Q: The target is a VOC domain-containing protein, with this sequence: MPTTPTTGPDFVSFQVRDLDASATFYADVIGLSRIPAPNPDAVVFSTGPDHTAFAVRRPFPGVDLDAATPAPGYGIGVWFRNEDPVAVHGRVLAAGATVVQAPFDGPFGTQFAVLDPDGYTVTVHGDAA

The starting minibinder is: SEAEEVADAIEELAGDGGALLAVFEFEGEEYYMAIFENGTAAQFNAEGDAEKFHVLKASVAYESVSMISFRRISPEELRELLRELRR

A: All structures and binding outcomes here are computed predictions, with no measurements behind them.

Q: Is the binder variant p.Phe26Tyr + p.Tyr31Phe + p.Val55Met better, worse, or the same as the start?

A: Far worse, by prediction. Originally both rings rest against target Pro36, and binder Val55 meets target His51. The variant cannot be placed reliably on the target, so no contacts show which substitution is responsible.

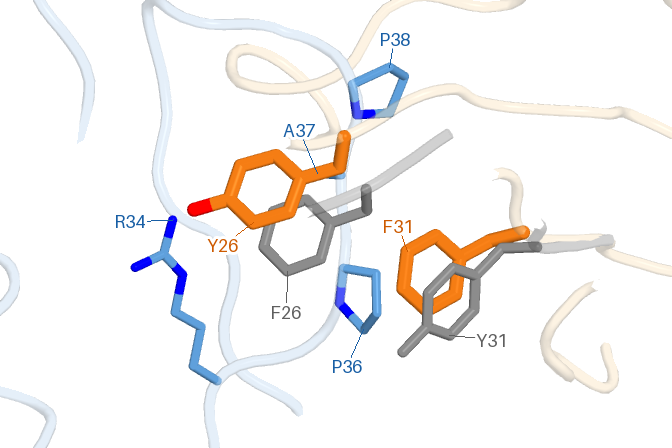
Binder p.Phe26Tyr + p.Tyr31Phe overlaid on the earlier pose, with old side chains gray, new ones orange, and target Arg34, Pro36, Ala37 and Pro38 blue. Throughout, dashed lines are the polar contacts of just the one model drawn; the description keeps to bonds found in a majority of the models.

Q: How would you describe the impact of p.Phe24Leu + p.Val55Ala + p.Leu56Tyr?

A: Strongly negative, the prediction says. Binder Phe24 covers target Pro36, Ala37 and Pro38, while binder Leu56 lies against target Ile35. Shrinking two side chains and enlarging another may spoil the fit, but no dependable arrangement emerges to confirm that.

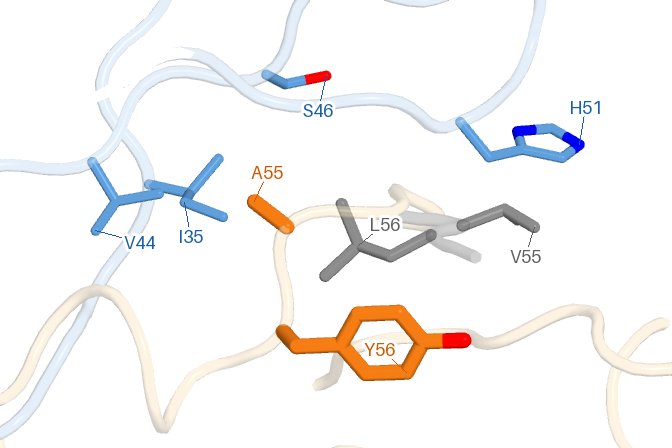
Binder p.Leu56Tyr + p.Val55Ala overlaid on the earlier pose, near target Ile35, Val44, Ser46 and His51.

Q: Is binding lost with p.Val60Ala + p.Glu63Asp + p.Met67Leu?

A: Yes, predicted binding declines. Val60, on the binder's second helix, nestles among target Asp10, Phe11, Thr52 and Ala53, a patch that alanine only grazes. Binder position 63 trades target Phe11 for a salt bridge to target Arg57, and loop position 67 keeps target Asn39 but loses Pro38 and Pro40. The lost packing probably outweighs the new charge pair.

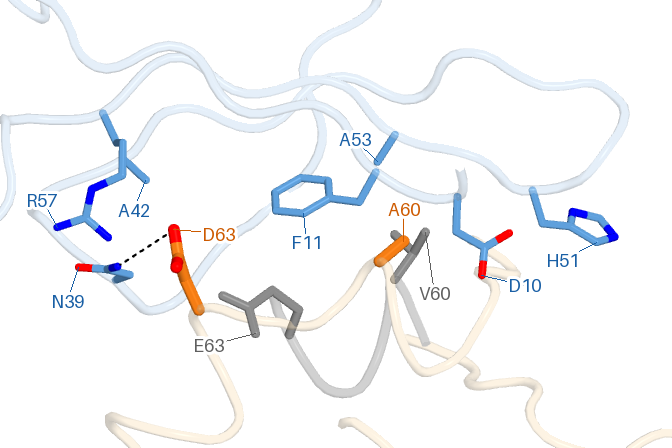
Binder p.Val60Ala + p.Glu63Asp near target Asp10, Phe11, Ala53 and Arg57.

Q: Quick check on p.Phe24Met + p.Ile68Lys: gain, loss, or wash?

A: A large predicted loss. Binder Phe24 and Ile68 both touch target Pro38, whose nonpolar ring may suit them better than a flexible methionine and a charged lysine. The variant has no clear placement.

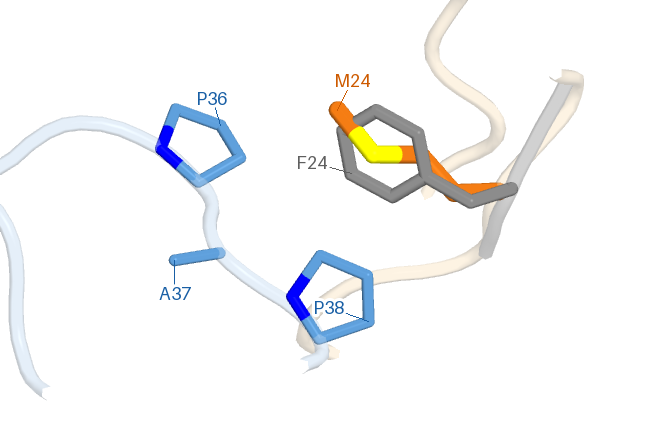
Binder p.Phe24Met beside target Pro36, Ala37 and Pro38.

Q: Does p.Phe24Tyr + p.Leu56Pro + p.Ile68Ser come out better, worse, or the same?

A: Far worse in the prediction, with no trustworthy complex. Proline lacks a backbone NH and could distort the binder's fourth strand, while serine offers target Pro38 less nonpolar surface than isoleucine. The tyrosine's own effect cannot be separated out.

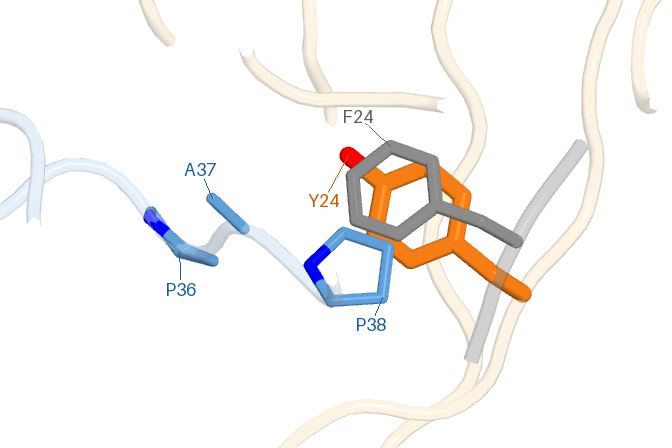
Binder p.Phe24Tyr beside target Pro36, Ala37 and Pro38.

Q: What impact does p.Phe24Ile + p.Glu63Arg have?

A: A strongly negative one is expected. The binder gives up its flat ring over target Pro36 to Pro38 and reverses a charge beside target Phe11. Either could matter, and the new contacts are unresolved.

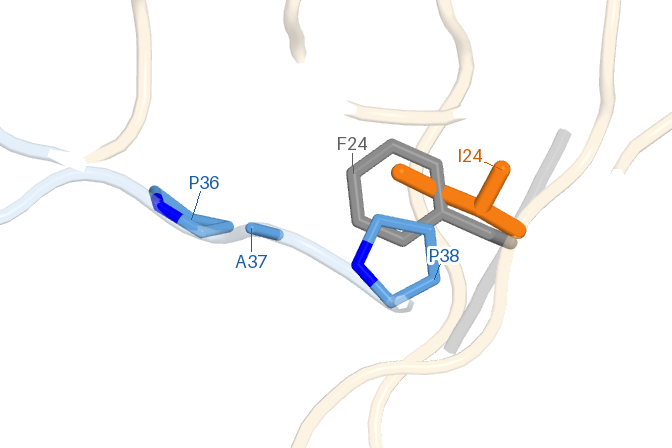
Binder p.Phe24Ile beside target Pro36, Ala37 and Pro38.

Q: Is binding lost with p.Phe24Ile + p.Val65Leu?

A: Yes, modelled binding falls sharply, leaving no settled pose. Both original residues contact target Pro38. Their replacements are still hydrophobic, which suggests that shape matters here too.

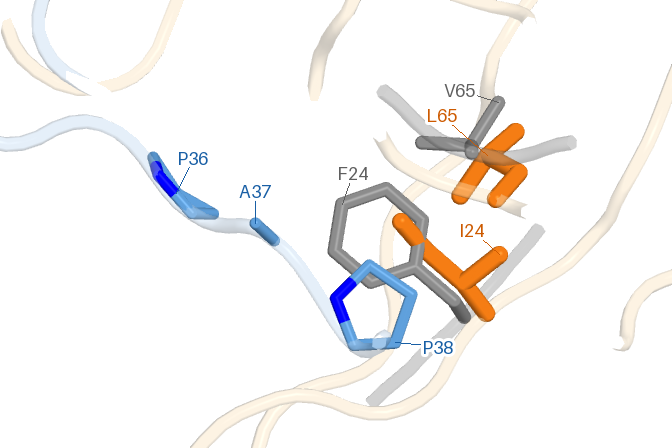
Binder p.Phe24Ile + p.Val65Leu near target Pro36, Ala37 and Pro38.

Q: Gain, loss, or wash for p.Val55Ser + p.Ser59Arg?

A: A large computed loss. Binder Val55 leans on target His51, and binder Ser59 hydrogen-bonds to target Asp10. Arginine could pair with aspartate but may be too long here, though the variant's position is too uncertain to tell.

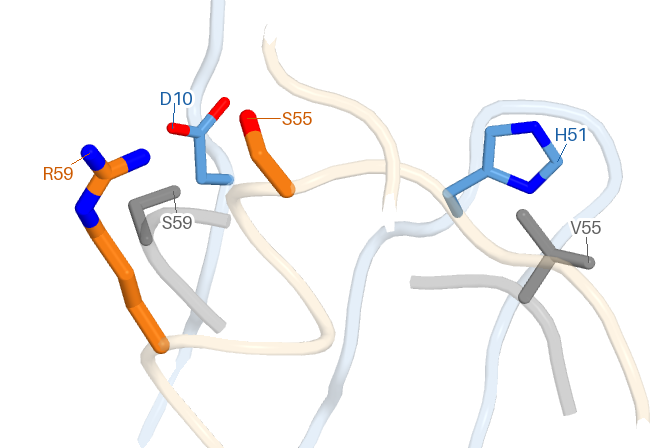
Binder p.Ser59Arg + p.Val55Ser overlaid on the earlier pose, near target Asp10 and His51.

Q: Is p.Leu56Lys + p.Glu63Gln better, worse, or the same?

A: Worse, by prediction. Binder Gln63 keeps the contact with target Phe11, but Lys56 only brushes target Ile35, and binder Met67 leaves target Pro38. A charged side chain probably suits that isoleucine less well than leucine does.

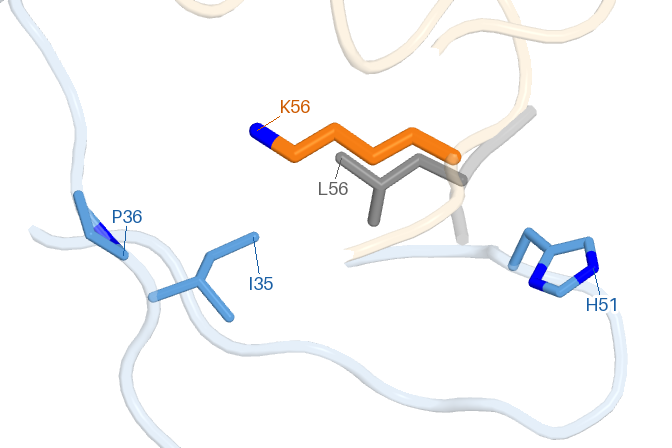
Binder p.Leu56Lys near target Ile35, Pro36 and His51.

Q: With the start still the working design, what is the impact of p.Ser64Val?

A: Positive, the prediction says. Ser64, on the binder's second helix, only skims target Phe11, Ala37, Pro38 and Val44, whereas valine settles against Ala37. It likely fills this nonpolar hollow better than a small polar side chain. Val64 joins the working design.

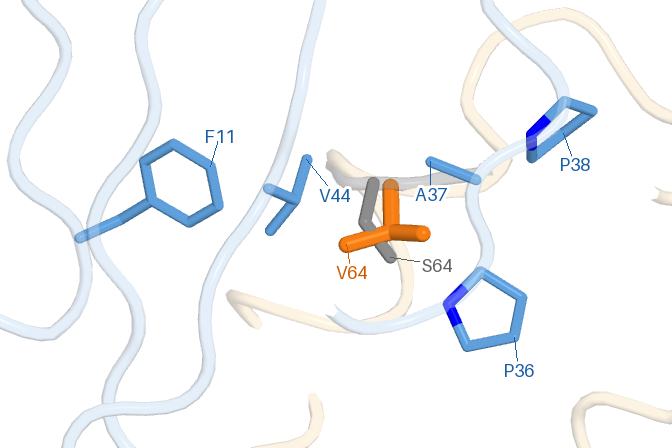
Binder p.Ser64Val among target Phe11, Ala37, Pro38 and Val44.

Q: Is binding lost on adding p.Gln43Val?

A: Yes, computed binding declines. Gln43, on the binder's third strand, hydrogen-bonds to the backbone of target Pro36. Valine still touches that proline, but its side chain cannot make the bond, which plausibly explains the drop.

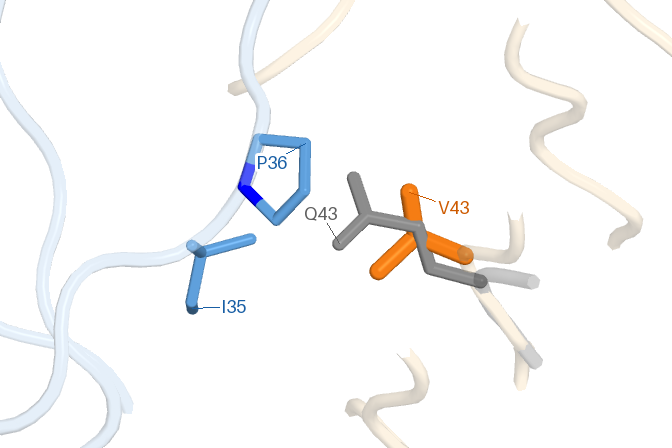
Binder p.Gln43Val beside target Ile35 and Pro36.

Q: And p.Ser59Glu + p.Val60Ser + p.Glu63Leu: gain, loss, or wash?

A: A large predicted loss. Binder Glu59 replaces a hydrogen bond to target Asp10 with a nearby like charge. Binder Ser60 bonds to that aspartate's backbone but gives up valine's packing, while Leu63 lies against target Asp10 and Phe11. Binder Val55 and Leu56 also lose their hold on target His51 and Ile35. Repulsion and poorer packing may both contribute.

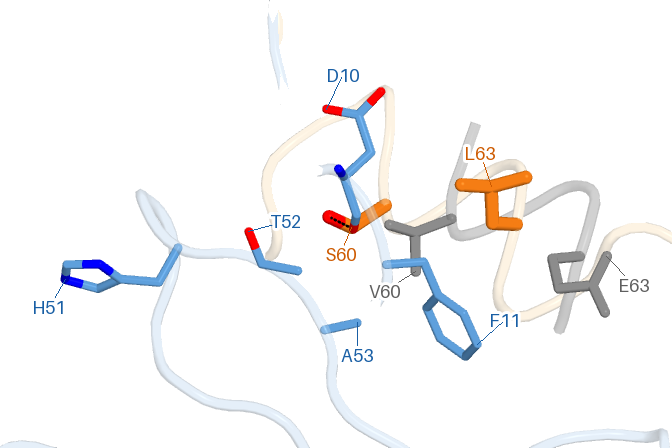
Binder p.Val60Ser + p.Glu63Leu near target Asp10, Phe11, Thr52 and Ala53.

Q: Is p.Gln43Tyr + p.His54Phe better, worse, or the same as the working design?

A: Worse, as modelled. Binder Tyr43 keeps the bond to the target's Pro36 backbone, and Phe54 extends its contact from target Ile35 to Pro36 and Ser46. However, binder Phe24 and Tyr31 both come off that proline, so the larger rings may displace useful neighbours.

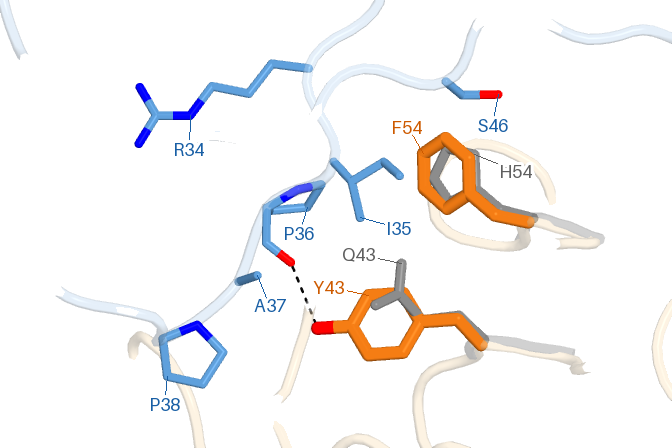
Binder p.His54Phe + p.Gln43Tyr near target Arg34, Ile35, Pro36 and Ser46.

Q: How would you describe the impact of p.Lys57Arg + p.Val60Leu?

A: Strongly negative in the prediction. Binder Lys57 forms a salt bridge with target Asp10 and a backbone hydrogen bond with target His51, and binder Val60 sits against the same aspartate. Bulkier replacements may crowd this patch, but there is no reliable structure to check.

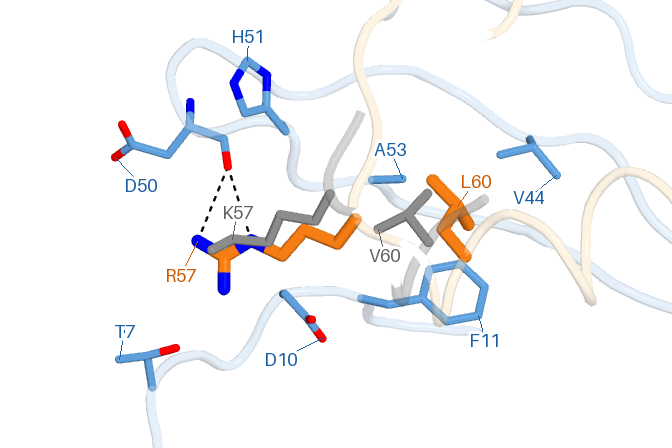
Binder p.Lys57Arg + p.Val60Leu near target Asp10, Phe11, His51 and Ala53.

Q: Is binding lost with p.Phe24Tyr + p.Gln43Val + p.Ser66Gly?

A: No, a gain is predicted, and all three enter the working design. Binder Tyr24 keeps a ring on target Ala37 and Pro38 and hydrogen-bonds to the Pro36 backbone. Binder position 43 gives up that bond and meets target Ile35 instead, while Gly66 lightly touches target Asn39, where serine had no steady contact.

Tyrosine may be taking over glutamine's job, which would explain why Val43 is tolerated here but not alone. The earlier round with Tyr24 may have suffered from its accompanying substitutions, though no variant isolates the tyrosine.

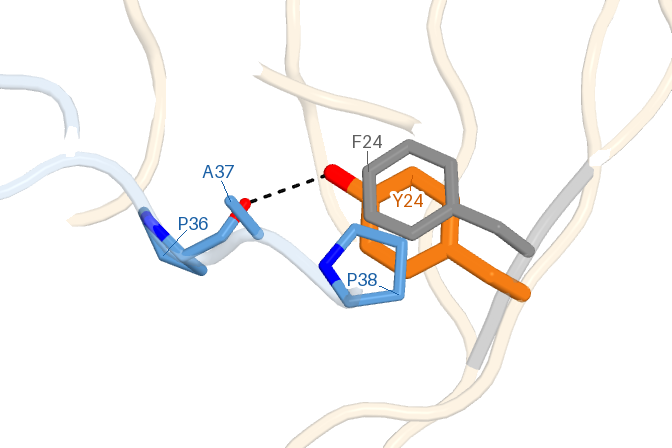
Binder p.Phe24Tyr with target Pro36, Ala37 and Pro38.

Q: Quick check on p.Phe26Tyr + p.Leu56Val: gain, loss, or wash?

A: A predicted gain, and both are kept. Binder Tyr26 touches target Pro36 and Ala37 just as phenylalanine does, and Val56 keeps target Ser46 but releases Ile35. Binder His54 now reaches target Ser33 and hydrogen-bonds to target Ser46 and the Arg34 backbone. The smaller valine may make room for it, but neither substitution can take sole credit.

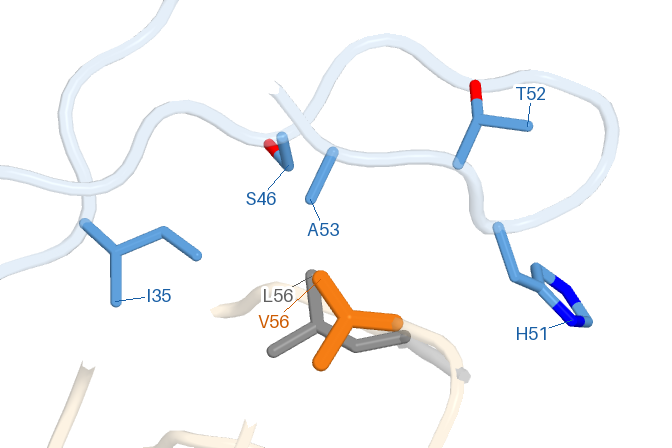
Binder p.Leu56Val near target Ile35, Ser46 and His51.

Q: Which design is best overall?

A: The one carrying p.Phe24Tyr + p.Phe26Tyr + p.Gln43Val + p.Leu56Val + p.Ser64Val + p.Ser66Gly. It is predicted to bind far better than the start, with a confidently modelled interface.

Its sequence is: SEAEEVADAIEELAGDGGALLAVYEYEGEEYYMAIFENGTAAVFNAEGDAEKFHVVKASVAYEVVGMISFRRISPEELRELLRELRR

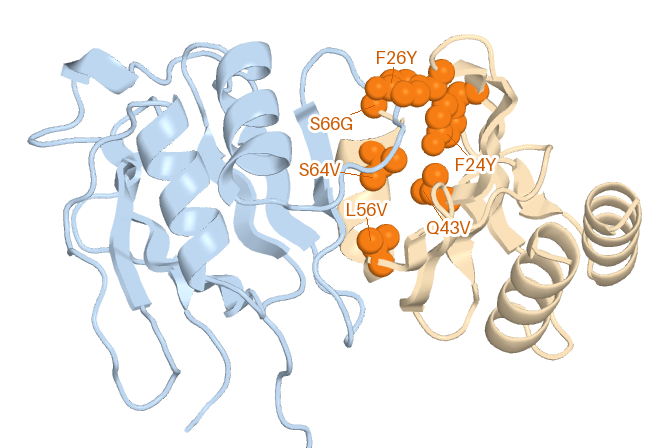
The whole final complex, with the target pale blue, the binder pale orange, and side chains that differ from the start as orange spheres.

Q: What does this target want from a binder?

A: Along target Pro36 to Pro38, the predictions favor aromatic rings at binder positions 24, 26 and 31, nonpolar Ile68, and a hydrogen-bond donor for the Pro36 backbone, such as binder Tyr24. They favor compact valines at binder positions 60 and 64, against target Phe11, Ala53, Ala37 and Val44. Valine also fits at 55 and 56, and at 43 when that donor is supplied elsewhere. The polar anchors are binder His54 to target Arg34 and Ser46, binder Ser59 to target Asp10, and the binder's Lys57 backbone to target His51.

The predictions disfavor leaving the target's Pro36 backbone without a partner. On the binder, they also argue against losing the ring at 24, placing lysine or proline at 56, putting a long charged residue at 59, resizing Val60, or enlarging 43 and 54 together. Those warnings are less certain, because each comes from combined substitutions.